# Nanobody design against a bacterial MIP18 family-like protein

The target is a bacterial MIP18 family-like domain-containing protein, and the sequence used may be just one of its domains. The site combines the N-terminal tail, a helical patch and an exposed β-strand edge.

Target sequence: MRTELNEVEKRVVEELKKVKDPETGSDIVSLGLVYGMTIEGSYAEIWVSFARRLNVCPFCKAIGWTMIDKITRDIVARLEAMGFRRIKVVESINPSIAYYGGEEEG

Starting nanobody (VHH): QVQLQESGGGLVQAGGSLRLSCTASGRTSIIKEMGWFRQAPGKEREFVATVRWSDGSTDYADSVKGRFTISRDNAKNTVYLQMNSLKPEDTAVYYCAAARIIPLYPDRGWHYWGQGTQVTVSS

Structure prediction before any mutation:
């Protein structure tokens, strides 16, 4: 993981380290799932790699979506607690896929 | 949306220097970071250096620290790689890359790539 983050980015990374993947018990930063972020004032956009949980057998896809939803909700709740007012969580492999905040308000 | 064009590659003797340039065009306002990668024949592409567009902060692979310097010129949408004390091991195709996020890892999160420029260091 890179070491040249600004203070806000460091705080976001520290909060994301508290977000656990229910399947493994490890946090999403340690698992390498968080590819990066864009922070602009009260706007936070987090890029995460969840797509592999959906490239499984048809019977496993419902479990995958449930886990993605749990992790995404945890991310959003923690960022809201930090004071971010607009939050987006997108798929790193295909950023047109949004797990939260998909359509821009405005 | 973003096009990247490298220049400055060539043949140089060991111990010599080269300066690579990469100019971004198109929707350049979305760029948050730019960097250089390289790929030698038969090897995986590897991170060389990055520069954050907003404040110019840099990061380097251990193999090039102290020899290579990345810099930017925001007015020209251009990033440079000054390569000094070149070794035959630096021989590779050098690629410019751009990201519209701040990548947490230098080996992922890069979305725009140039076509590459060959650097050959003879012994």
């Amino acid at each position: 993981m890179r070491t040249e983050l600004n203070e806000v980015e460091k705080r976001v990374v520290e909060e994301l380290k508290k977000v656990k993947d229910p399947e493994t018990g490890s946090d999403i930063v340690s698992l390498g799932l968080v590819y990066g972020m864009t922070i602009e004032g009260s706007y936070a956009e987090i890029w995460v790699s969840f797509a592999r949980r959906l490239n499984v057998c048809p019977f496993c896809k419902a479990i995958g979506w449930t886990m993605i939803d749990k992790i995404t909700r945890d991310i959003v709740a923690r960022l809201e607690a930090m004071g971010f007012r607009r939050i987006k969580v997108v798929e790193s492999i295909n950023p047109s896929i949004a797990y939260y905040g998909g359509e821009e308000e405005g | 949306q973003v096009q990247l064009q490298e220049s400055g590659g060539g043949l140089v003797q060991a111990g010599g220097s080269l300066r690579l340039s990469c100019t971004a065009s198109g929707r350049t306002s979305i760029i948050k970071e730019m960097g250089w990668f390289r790929q030698a024949p038969g090897k995986e592409r590897e991170f060389v250096a990055t520069v954050r567009w907003s404040d110019g902060s840099t990061d380097y692979a251990d193999s090039v620290k102290g020899r290579f310097t990345i810099s930017r010129d925001n007015a020209k949408n251009t990033v440079y790689l000054q390569m000094n004390s070149l070794k035959p091991e630096d021989t590779a195709v050098y690629y410019c890359a751009a990201a519209r996020i701040i990548p947490l890892y230098p080996d992922r999160g890069w979305h725009y790539w140039g076509q590459g420029t060959q650097v050959t260091v003879s012994s």

Residues are numbered sequentially along each chain, not by an antibody scheme. All structures and outcomes here are computed, so real binding may differ.

Initially, the nanobody's CDR3 runs along target Tyr35 to Thr38 and reaches target Trp47. Binder Lys32, Glu33 and Arg52 form salt bridges with target Glu40, Arg2 and Glu9, respectively. Each candidate carries mutations made on the incumbent, the best design so far, and is compared with it.

## R52H and R108Y

R52H with R108Y gives a large predicted loss. In the incumbent, CDR2's Arg52 pairs with target Glu9 and hydrogen-bonds to the Glu4 backbone, while CDR3's Arg108 touches target Tyr35 and the Gly32 backbone. The candidate cannot be placed reliably. Histidine, shorter and mostly neutral, probably cannot sustain the salt bridge, though either mutation could be responsible.

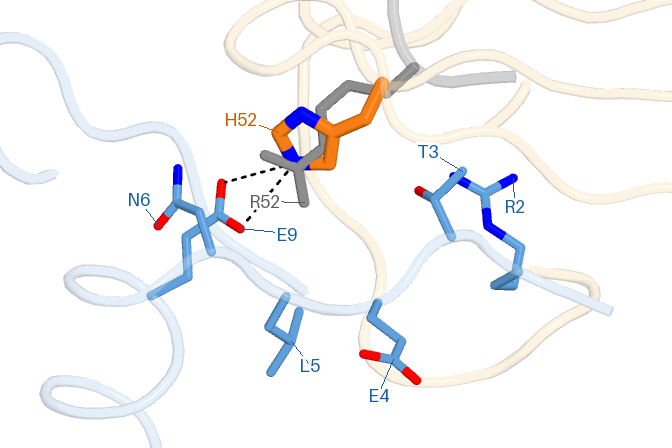
R52H near target Glu4 and Glu9, with the old side chain gray, the new one orange and target residues blue. These views use one predicted model apiece and draw its polar contacts as dashes; the text counts only contacts that most of the models share.

## P103T and L104V

Combining P103T and L104V in CDR3 yields a predicted gain. Proline bonded to target Arg2 through its backbone, whereas Thr103 can use its hydroxyl. Val104 keeps leucine's backbone bonds to target Arg2 and Tyr35 but trades Leu5, Val13 and Met37 for Met1 and Gly36. Binder Tyr105 leaves target Met1 and gains Val34 and Tyr35. Neither mutation can be credited alone, and both carry forward.

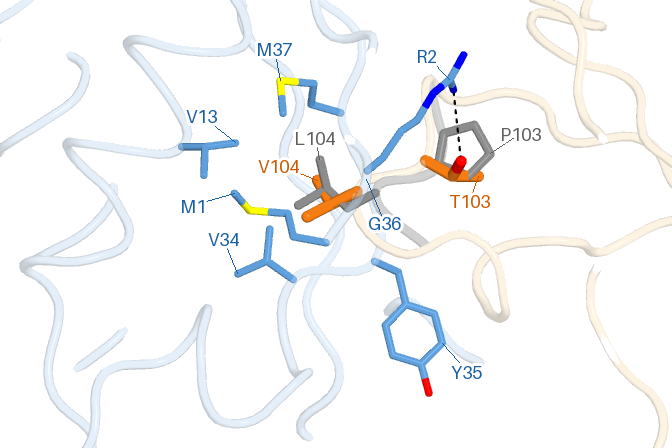
P103T and L104V beside target Met1, Arg2, Val34 and Tyr35.

## R52L and Y105F

A large predicted loss follows R52L and Y105F, and the model finds no dependable placement. Leucine cannot reproduce Arg52's salt bridge to target Glu9. Phenylalanine keeps the ring of Tyr105 but lacks the hydroxyl for bonding to the backbone of target Val29 and Val34. Either missing polar group may matter.

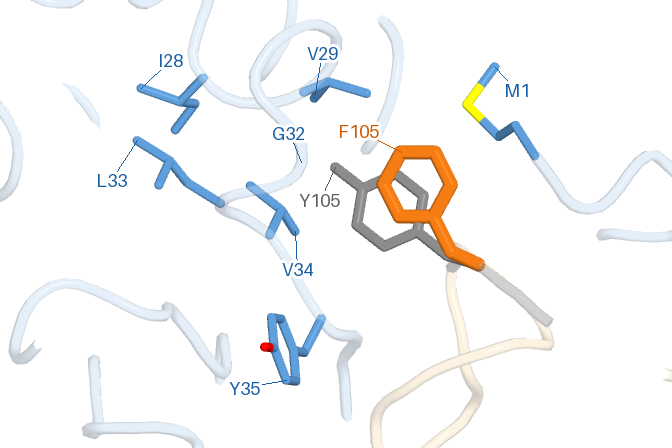
Y105F near target Val29, Gly32, Val34 and Tyr35.

## R100V and V104M

Together, R100V and V104M produce a large predicted loss. Arg100 in CDR3 lies against target Trp47, which the short valine only grazes. Met104 reaches target Val13 but loses Met1, Gly36 and the backbone bond to Arg2. Neighboring Thr103 also releases target Arg2, suggesting a loosened hold on the tail.

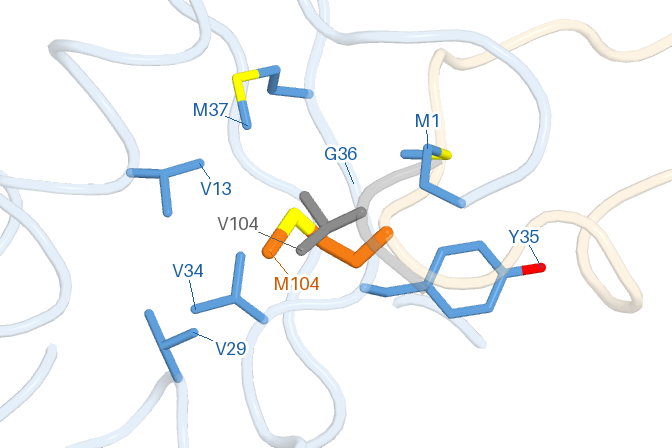
V104M among target Val13, Val34 and Tyr35.

## M34V and I101F

The candidate with M34V and I101F shows a predicted gain, and becomes the incumbent. Binder position 34, in CDR1, has no persistent target contact before or after. Phe101 meets the same target residues as isoleucine: Tyr35, Gly36, Met37 and Trp47. A broad ring may cover this aromatic-flanked surface better, although an indirect effect of M34V is possible.

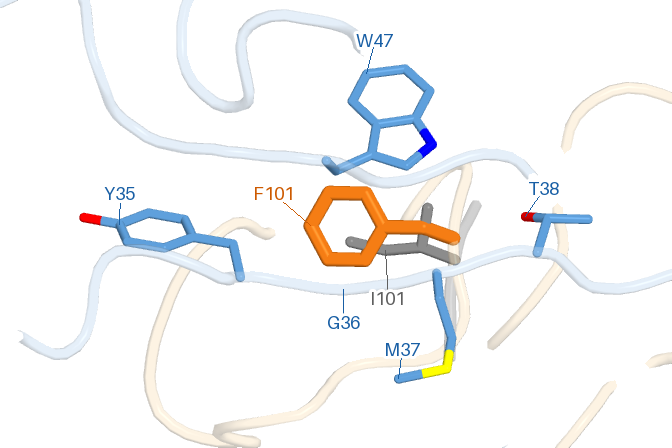
I101F against target Tyr35, Gly36, Met37 and Trp47.

## I102M and V104H

I102M plus V104H brings a large predicted loss. In the incumbent, both positions make backbone hydrogen bonds, Ile102 to target Met37 and Val104 to target Arg2 and Tyr35. The candidate's binding position is too uncertain to interpret. A polar histidine may suit the hydrophobic patch poorly, and losing both β-branched residues may disturb the loop's shape.

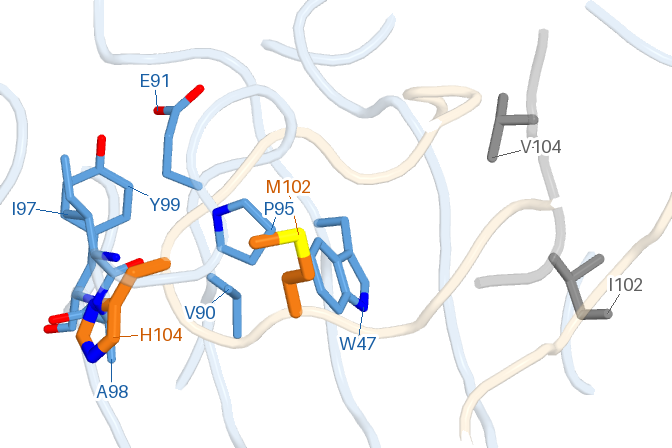
I102M and V104H, laid onto the incumbent's pose, with target Trp47, Pro95 and Tyr99.

## V104L and R108L

With V104L and R108L, predicted binding is essentially unchanged, so the incumbent stays. Leu104 adds target Leu5, Val13, Val34 and Met37 to valine's contacts, and Leu108 touches target Tyr35 as arginine did. However, binder Thr103 loses its side-chain bond to target Arg2, and binder Asp59 leaves target Glu4. These changes may offset the fuller packing.

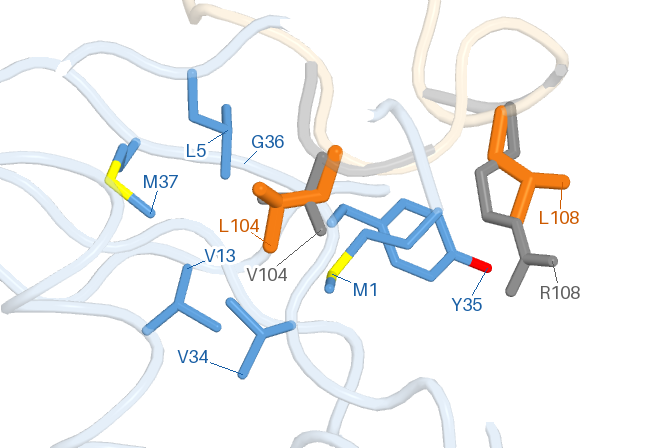
V104L and R108L with target Leu5, Val13, Tyr35 and Met37.

## E33D and F101Y

Pairing E33D with F101Y results in a predicted loss. Asp33 in CDR1 retains the salt bridge to target Arg2, and Tyr101 retains phenylalanine's partners. The contacts do not explain the outcome, though a shorter acid or an added hydroxyl could fit less comfortably.

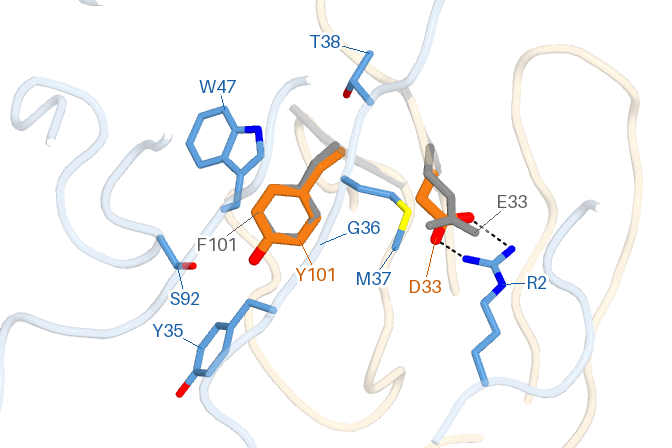
E33D and F101Y with target Arg2, Tyr35 and Trp47.

## I102H and H111V

For I102H and H111V, the predicted loss is large. His102 preserves the backbone bond to target Met37. At the end of CDR3, however, Val111 gives up histidine's contact with target Trp47 and its hydrogen bond to the Ser92 backbone, neither of which a short, nonpolar side chain readily replaces. The salt bridge from binder Lys32 to target Glu40 also disappears, hinting at a wider shift.

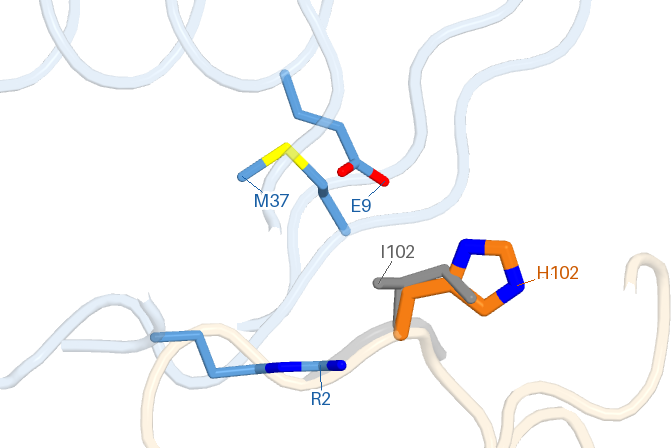
I102H near target Arg2, Glu9 and Met37.

## E33A and V104L

E33A alongside V104L leads to a large predicted loss. Alanine removes the salt bridge to target Arg2. Leu104 reaches target Leu5 but loses Met1, and the backbone bonds of binder residues 103 and 104 slip from target Arg2 to Thr3. Since V104L appeared earlier without a net penalty, the missing acid is the likelier cause.

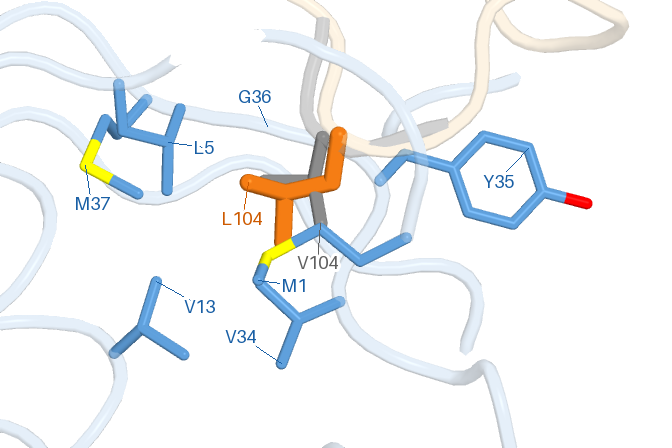
V104L near target Leu5, Val34 and Tyr35.

## D59L and V104L

D59L and V104L deliver a predicted gain, and both are kept. Asp59 in CDR2 sat against the like-charged target Glu4. Leucine removes that repulsion and touches both Glu4 and Arg2. Leu104 again reaches target Leu5, Val13, Val34 and Met37, with its backbone bonds intact. Charge relief plausibly helps, but its share cannot be separated from the added packing.

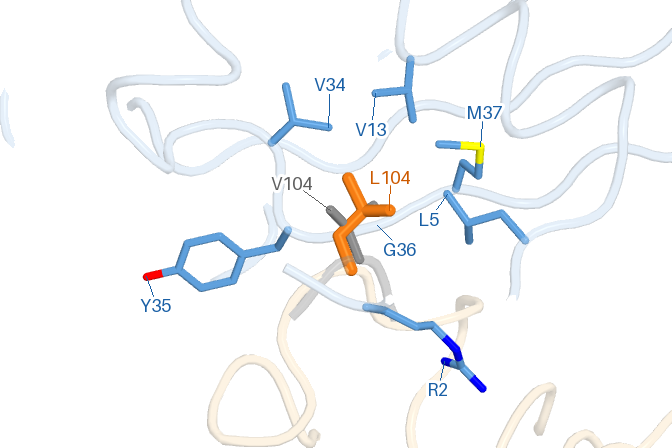
V104L among target Leu5, Val13, Val34 and Met37.

## R27Y and F101Q

Introducing R27Y and F101Q causes a predicted loss. Position 27 in CDR1 makes no lasting target contact with either side chain. Gln101 keeps target Gly36, Met37 and Trp47 but loses Tyr35, suggesting that a flexible amide covers this surface less well than a phenyl ring.

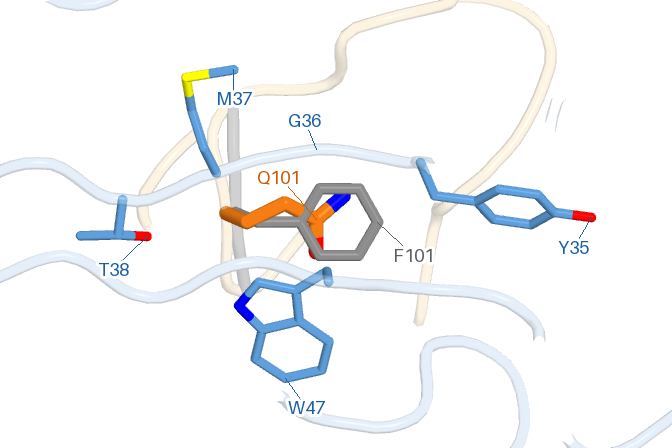
F101Q beside target Tyr35, Met37 and Trp47.

## F101S and R108H

A predicted loss comes with F101S and R108H. Like glutamine, the small, polar Ser101 loses target Tyr35, while His108 maintains arginine's contact with it. Binder Leu104 also leaves target Val13, and binder His111 releases target Ser92 and Pro95. The phenyl ring may help seat the surrounding loop.

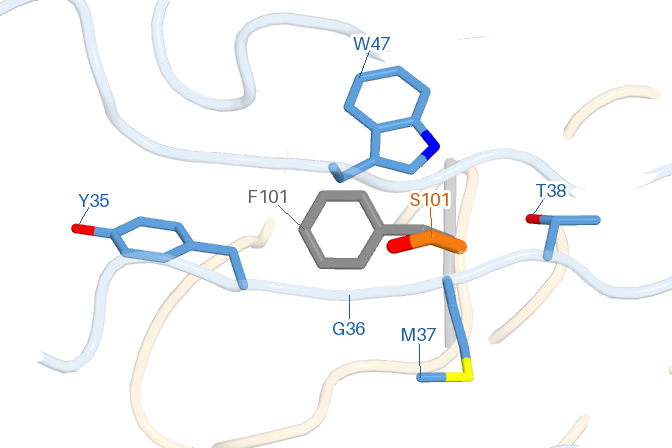
F101S facing target Tyr35, Gly36 and Trp47.

## R100L and F101R

R100L combined with F101R incurs a large predicted loss, with no trustworthy arrangement of the complex. The incumbent's Arg100 rests against target Trp47 and Pro95, and its Phe101 spans target Tyr35 to Trp47. The mutations shorten the first side chain and put a charge on the second's largely nonpolar patch, and either could be disruptive.

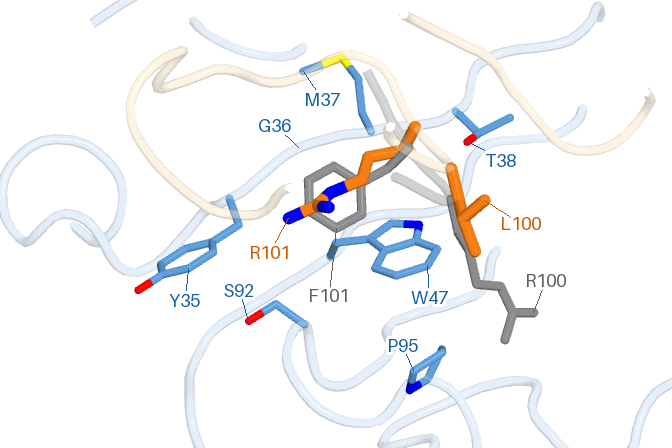
R100L and F101R with target Tyr35, Trp47 and Pro95.

## E33S and F101Y

The pair E33S and F101Y registers a large predicted loss. Tyr101 keeps phenylalanine's contacts and adds target Ser92. Ser33 loses the salt bridge to target Arg2, and binder Thr103's backbone bond again slips to target Thr3. F101Y fared less badly alongside Asp33, which points to the value of the negative charge.

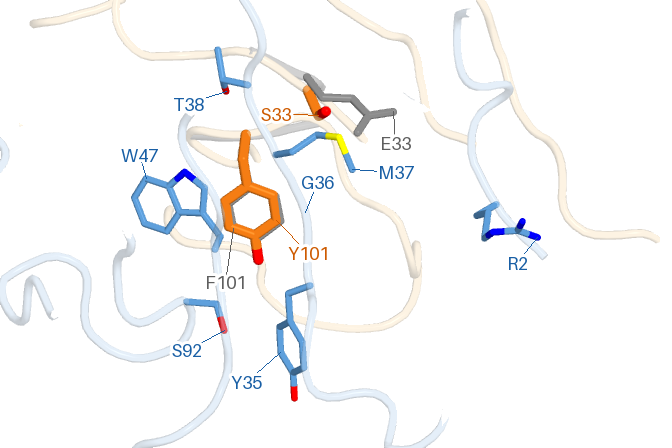
E33S and F101Y near target Arg2, Trp47 and Ser92.

## E33G and R100S

Making E33G and R100S gives a large predicted loss. Gly33 cannot pair with target Arg2, and binder Thr103 also loses its hydrogen bonds to that residue. Ser100 only brushes target Trp47 and no longer reaches Pro95. Both flanks of the interface appear to loosen.

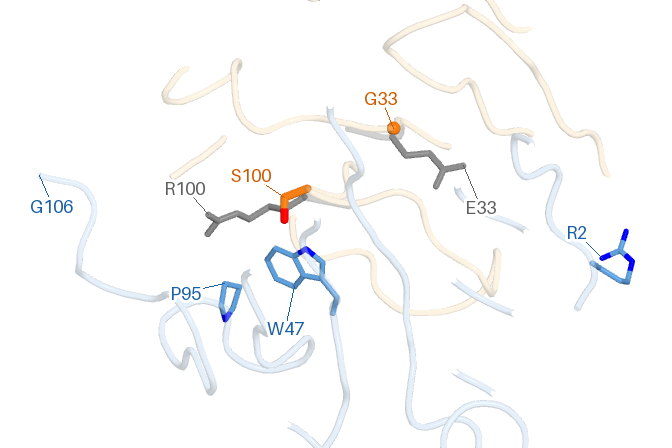
E33G and R100S with target Arg2, Trp47 and Pro95.

## The resulting design

The overall best is the candidate from D59L and V104L. It differs from the start by M34V, D59L, I101F and P103T, with position 104 back at leucine. Its interface is modelled with confidence, and its predicted gain over the start is large.

Final nanobody: QVQLQESGGGLVQAGGSLRLSCTASGRTSIIKEVGWFRQAPGKEREFVATVRWSDGSTLYADSVKGRFTISRDNAKNTVYLQMNSLKPEDTAVYYCAAARFITLYPDRGWHYWGQGTQVTVSS

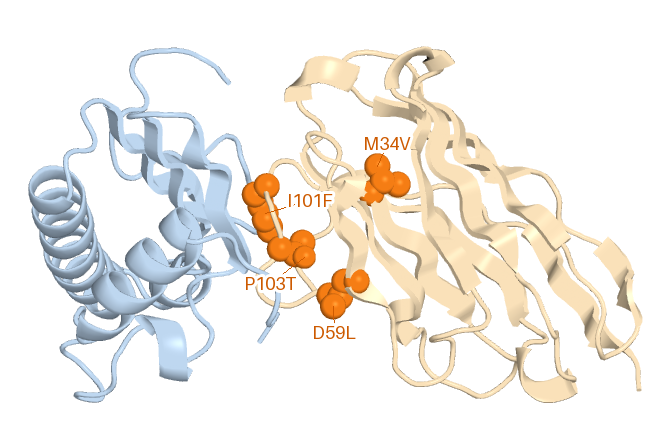
The final complex, with the target pale blue, the binder pale orange and side chains that differ from the start as orange spheres.

## What the target wants from a binder

The predictions favor a CDR3 that makes backbone hydrogen bonds to target Arg2, Tyr35 and Met37, with Ile102 retained and Thr103 also engaging Arg2. Binder position 101 suits phenylalanine, between target Tyr35 and Trp47. Position 104 suits leucine or valine, with leucine reaching further toward target Leu5 and Val13. Binder Arg100 and His111 cover target Trp47 and Pro95, and Tyr105 bonds to the target's Val29 backbone.

Around this core, the predictions favor an acid at binder position 33, preferably glutamate, for target Arg2, and arginine at 52 for target Glu9. Binder Lys32 pairs with target Glu40, and nonpolar Leu59 suits the spot beside target Glu4. Position 108 appears more tolerant.

The changes to avoid, by these predictions, are neutralizing positions 33 or 52, shortening 100 or 111, placing polar or charged side chains at 101, and using methionine or histidine at 102 or 104. Because every mutation comes paired with another, these preferences remain inferences.